Tuning a minibinder against ribosomal protein bS6

The target is small ribosomal subunit protein bS6 from Candidatus Roizmanbacteria: MSTFEFTFLVDDQKSIKAVEDILALYKGKKVTEESLGKRLLEYPIDKKTSAEYFVWQIELDKASVKEFKQKLNFDKVVMRYLLLQKNLKKTLKKAK

The starting binder has 64 residues: GPPPDPNIELTEEQLKKMAPRMKRFAEKNPELSRRIQEALKSKDPAKSREFAIYLIEYWPKINQ

Modelled complex:
Amino acid sequence: MSTFEFTFLVDDQKSIKAVEDILALYKGKKVTEESLGKRLLEYPIDKKTSAEYFVWQIELDKASVKEFKQKLNFDKVVMRYLLLQKNLKKTLKKAK
Amino acid sequence: GPPPDPNIELTEEQLKKMAPRMKRFAEKNPELSRRIQEALKSKDPAKSREFAIYLIEYWPKINQ
């Protein structure tokens, strides 16, 4: 199990449940959740100029990450997402 | 069958490959450059989150 910062954008509240279901399907866990609210997009996504932003901290087995992403992409449950493993790589590169 | 084409999925390898483009784009966008530097130097999780949001929003321009 590894911890990830999962940032995603939706335009429909039903998408949130779908994300939760997909995470559970691959035995991932939502550790924390935060809504950043509805924001204007700097650049439109599929002609949409706003989206609701969520930032979750999740636990997911690295072996399951590919399937998790594939399911998100196939079902098109979110407008866009970024999945980053925690632990800042810049800090590691600067290890003294 | 092959998976659908994702708009944005960033792995550590993809971020490494995109770093030169991100730097070039940031040089043309002083406010973005400042925000990136603040996020990279900060230990605050909120700044890491802000960086991810900027990547999501600027991705089409960075990836040109």

The site covers the target's strands, including the one from Arg80 to Gln85, a loop from Leu41 to Tyr43, and helical stretches around Lys69 and Leu92. Every structure here is computed, and every statement about binding comes from those models, with nothing measured. The starting binder, which has no reliably modelled position on the target, is the current lead until a design outranks it.

What does L55E do in the binder's third helix? It is predicted to weaken binding. The mutation trades a hydrophobic side chain for a charged one, but neither version docks convincingly, so contacts cannot explain the result.

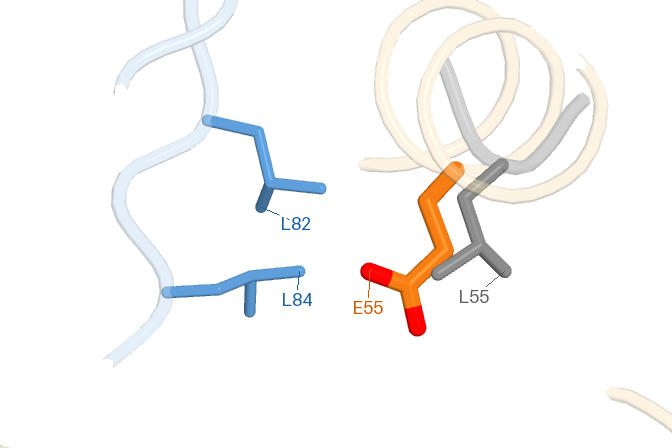
L55E beside target Leu82 and Leu84, with the old side chain gray, the new one orange and target residues blue. Each close-up shows one of several predicted models, with close polar atoms joined by dashes; the text goes by what most predictions agree on, which may be fewer bonds.

How does E12T fare in the first helix? The design ranks about the same and is not kept. Removing this negative charge leaves the binder's placement as uncertain as before.

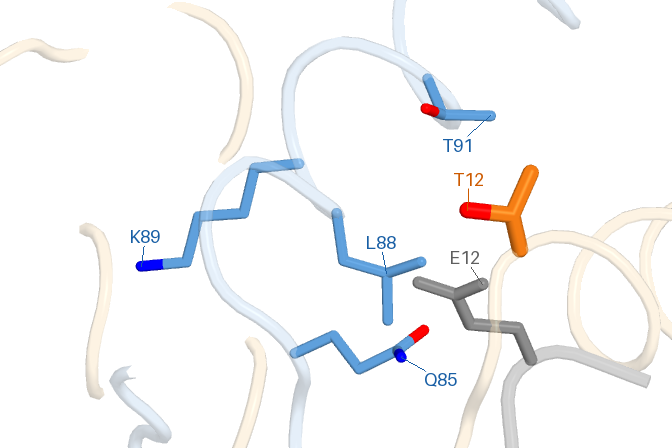
E12T with target Gln85, Leu88, Lys89 and Thr91.

What happens with P20E and I62P together? Predicted affinity decreases. One mutation removes a proline from the first helix and the other adds one to the third. Proline can disrupt a helix, but without a dependable pose or separate tests, neither can be blamed.

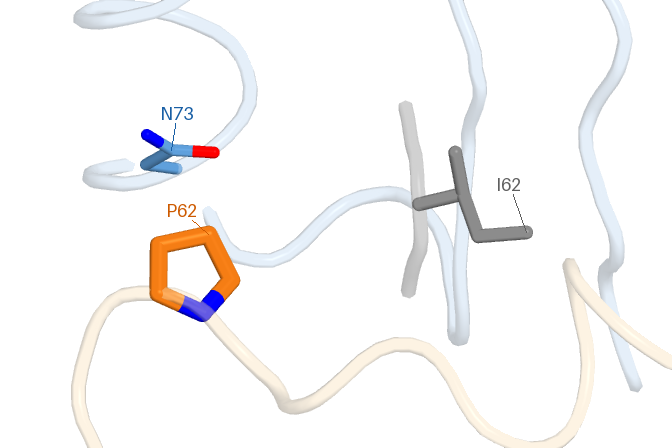
I62P and target Asn73, with the old binder laid onto the new pose.

What about E9V, in the binder's opening loop? It is predicted to strengthen binding and becomes the current lead. The binder now has a credible pose, with its Val9 against target Lys69 and Leu83. Valine probably suits both the leucine and the lysine's hydrocarbon stem, and its branched shape favors an extended backbone.

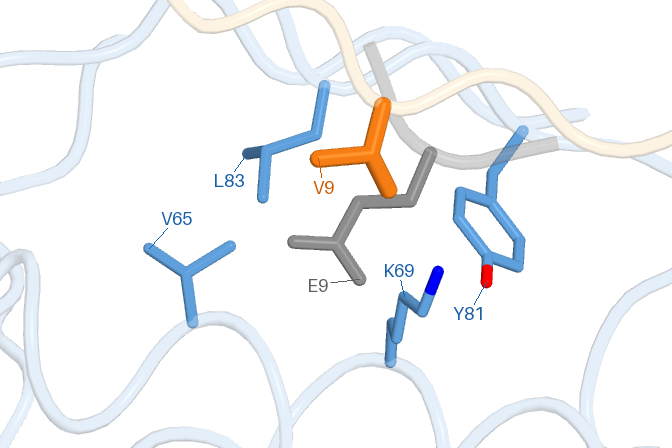
E9V with target Val65, Lys69, Tyr81 and Leu83, the old binder laid onto the new pose.

How does L55G compare? It ranks far worse. Binder Leu55 rests on target Leu82, whereas the glycine version has no trustworthy pose. Glycine removes the hydrophobic contact and tends to loosen helices, and either effect could matter.

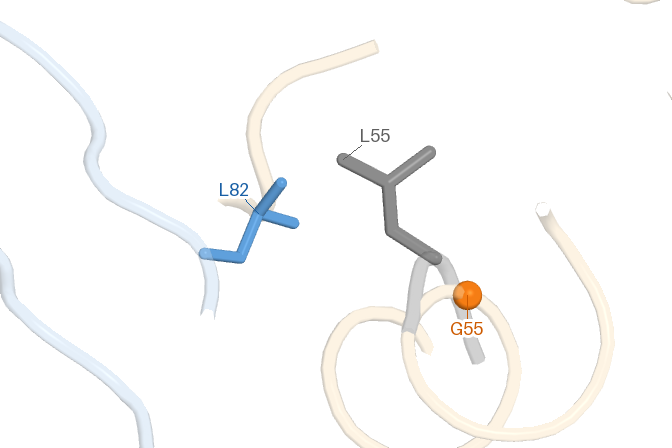
L55G beside target Leu82.

What follows from F51Q, in the same helix? Predicted affinity is essentially unchanged, and the mutation is left behind. Binder Phe51 lies against target Lys89 and Leu92, while glutamine finds no lasting partner. Binder Leu10 also loses target Leu84, but binder Glu12 picks it up and forms a backbone-to-backbone hydrogen bond with target Gln85. Such rearrangements may offset the missing ring.

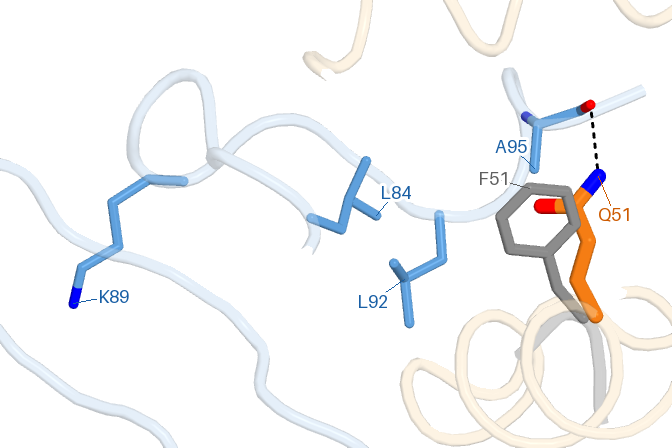
F51Q with target Leu84, Lys89, Leu92 and Ala95.

What is the effect of R49K, also in the third helix? Predicted affinity increases, making this the current lead. Like the arginine, binder Lys49 forms a salt bridge with target Glu34 and touches target Leu36, but it also nestles against the glutamate. Elsewhere, binder Leu15 gains target Leu88, and binder Gln37 hydrogen-bonds to the backbone of target Leu92. With charge preserved, the slimmer tip may simply let the binder sit better.

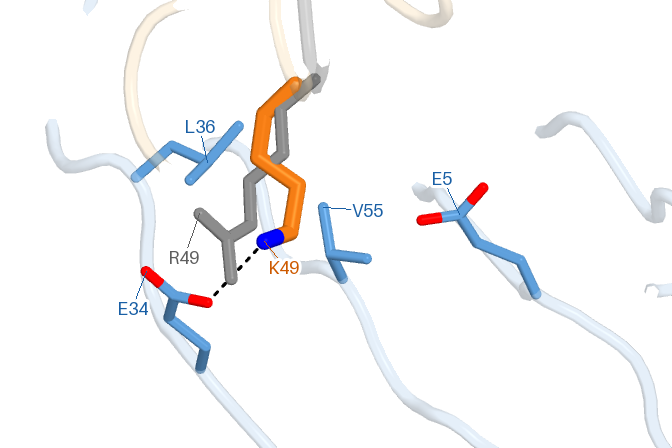
R49K with target Glu5, Glu34, Leu36 and Val55.

Where does D5N leave the design? It ranks worse. In the opening loop, binder Asp5 only grazes target Asn73, and asparagine only grazes target Arg80. Farther away, binder Gln37 and Lys41 lose their hold on target Leu92 and Lys93. The lost negative charge may matter, though the local contacts explain little.

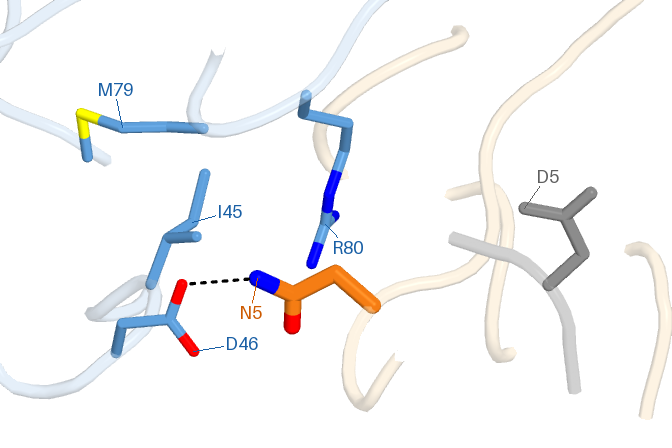
D5N with target Ile45, Asp46, Met79 and Arg80, the old binder laid onto the new pose.

What comes of pairing M22Q with L40Y? The pair is predicted to weaken binding greatly. In the first helix, binder Met22 merely brushes target Leu92 and Lys96, while Leu40 in the second sits against target Lys89, Leu92 and Lys93. Neither replacement keeps a stable contact, and binder Leu15 loses target Leu88 and Thr91. Losing the leucine's fit is a plausible cause, but the mutations are not separated.

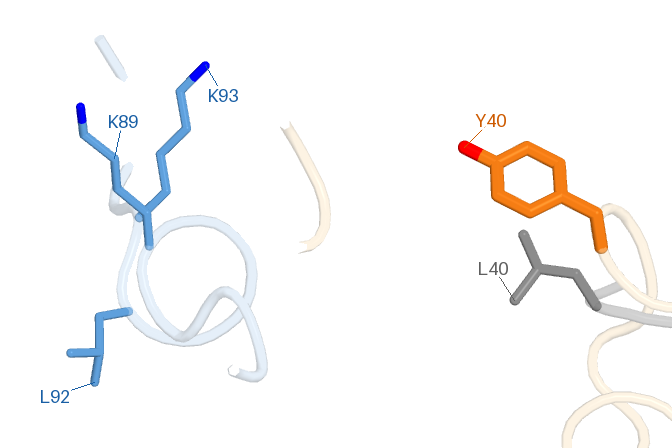
L40Y with target Lys89, Leu92 and Lys93.

What does I56K do in the third helix? Predicted affinity decreases sharply. Binder Ile56 fits among target Thr7, Leu9, Arg80 and Leu82, and with lysine the binder no longer docks reliably. Burying a positive charge on this partly hydrophobic patch, beside an arginine, is likely to be costly.

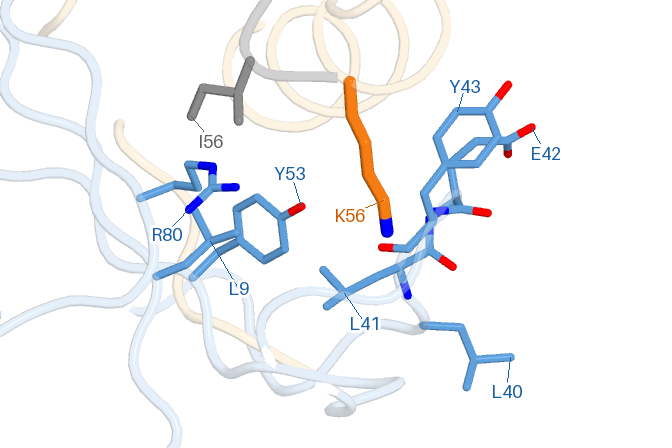
I56K with target Leu9, Tyr53, Arg80 and the Leu40 to Tyr43 stretch, the variant laid onto the earlier design's pose.

How does L40H fare on its own? It ranks worse. Histidine keeps none of binder Leu40's contacts with target Lys89, Leu92 and Lys93. The pose shifts, and binder Leu10 and Leu15 lose contacts too. As histidine and tyrosine both disengage, this spot seems to prefer an aliphatic side chain to a ring with a polar group.

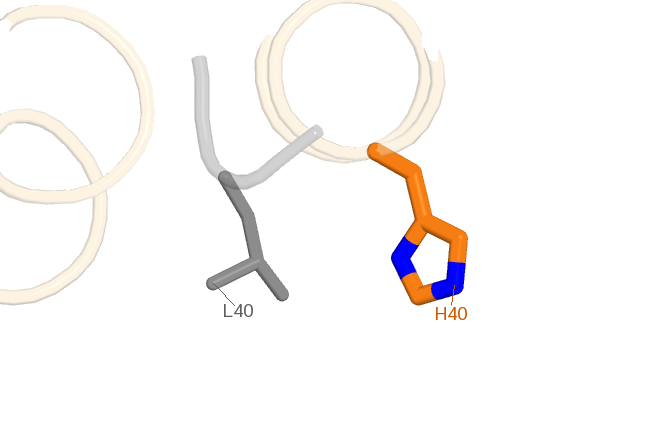
L40H, with the old binder laid onto the new pose and no target residue close enough to draw.

What happens when A46K and L55F enter the third helix together? They are predicted to strengthen binding, and both pass into the current lead. Binder Ala46 has no regular partner, but Lys46 reaches target Leu36, which binder Lys49 releases. Binder Phe55 meets target Leu92 where the leucine met Leu82, and binder Leu10 and Phe51 now cover that target leucine. The larger side chains may fill the interface better, though neither earns the credit alone.

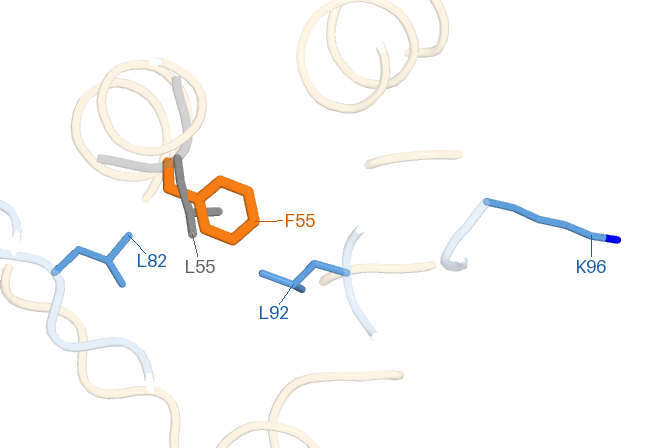
L55F with target Leu82, Leu92 and Lys96.

What about L15K, in the first helix? The design ranks far worse. Binder Leu15 leans on target Leu88 and Thr91, and the lysine version has no dependable placement. A charge is probably a poor substitute for hydrophobic contact on this lysine-rich target helix.

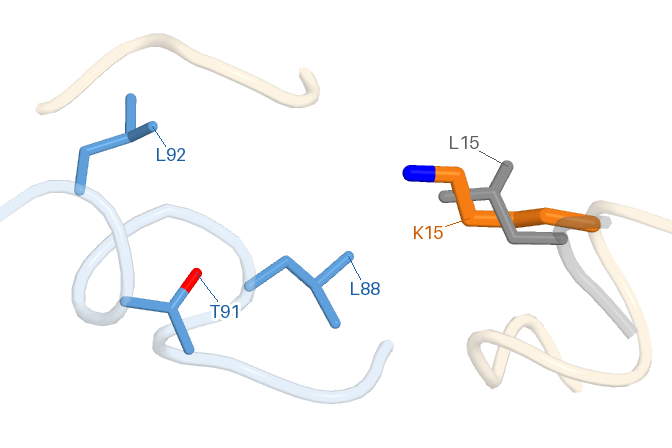
L15K with target Leu88, Thr91 and Leu92.

How does I56A compare? Predicted affinity decreases steeply. Binder Ile56 now touches target Thr7, Tyr53, Arg80, Tyr81 and Leu82, and with alanine the pose becomes uncertain. Taken with the lysine result, this suggests that the patch needs both bulk and hydrophobic character.

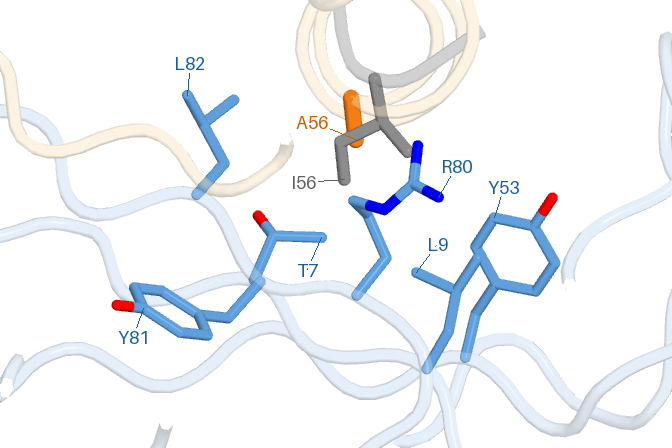
I56A with target Thr7, Leu9, Tyr53, Arg80, Tyr81 and Leu82.

What does K49R, restoring the original residue, do here? It is predicted to weaken binding greatly. Binder Lys49 pairs with target Glu34 and touches target Val55, while the arginine version cannot be placed reliably. Arginine made that salt bridge earlier, so its broader tip may fit less well beside the newer mutations, although the contacts do not establish this.

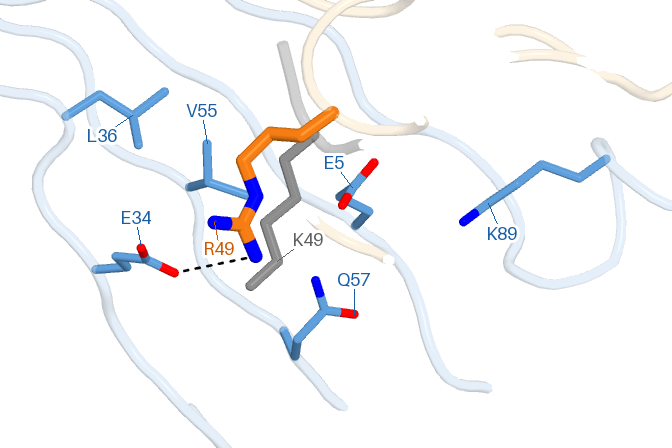
K49R with target Glu5, Glu34, Leu36, Val55, Gln57 and Lys89.

What is the effect of I8P, in the opening loop? The design ranks better and becomes the current lead. Binder Pro8 retains the isoleucine's contact with target Leu82 and backbone hydrogen bond with target Leu83. The backbone bond to target Tyr81 disappears, consistent with proline's lack of an amide hydrogen. Meanwhile, binder Val9 gains target Tyr81, binder Arg35 forms a salt bridge with target Glu42, and binder Gln37 loses some contacts. Proline may stiffen the loop in a shape that suits the target strand.

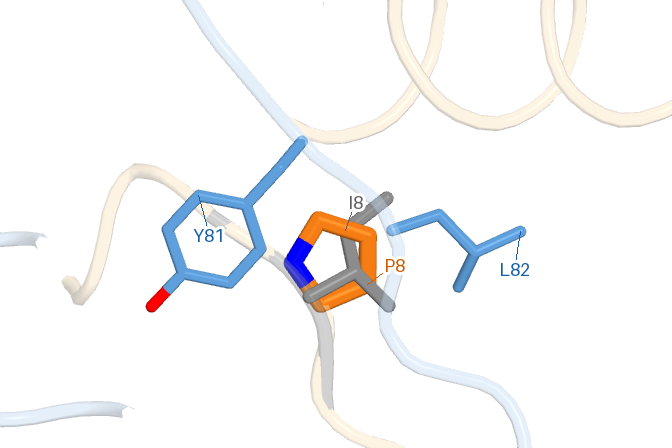
I8P with target Tyr81 and Leu82.

The best design overall carries I8P, E9V, A46K, R49K and L55F, ranks far better than the start, and has a confidently predicted interface: GPPPDPNPVLTEEQLKKMAPRMKRFAEKNPELSRRIQEALKSKDPKKSKEFAIYFIEYWPKINQ

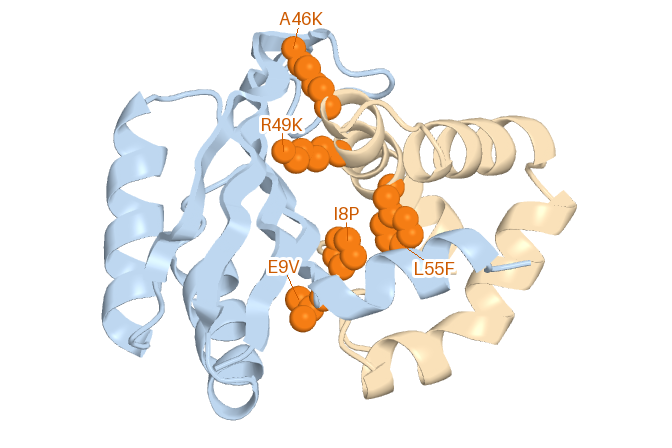
The final complex, with the target pale blue, the binder pale orange and side chains that differ from the start as orange spheres.

What does this target want from a binder? The predictions favor an extended segment along the target strand around Leu83, with binder Pro8 and Leu10 making backbone hydrogen bonds and a small hydrophobic residue, Val9, between them. They favor a bulky aliphatic side chain at binder position 56, over target Thr7 and Leu82, a large hydrophobic one at 55, and leucines at 15 and 40 against the target helix bearing Leu88 and Leu92. Binder Phe51 joins this cluster but appears more replaceable.

Around that core, the models prefer lysine to arginine at binder position 49, facing target Glu34, and aspartate to asparagine at 5, which in the final model pairs with target Lys69. They argue against lysine at binder positions 15 and 56, alanine at 56, glycine or glutamate at 55, and polar rings at 40.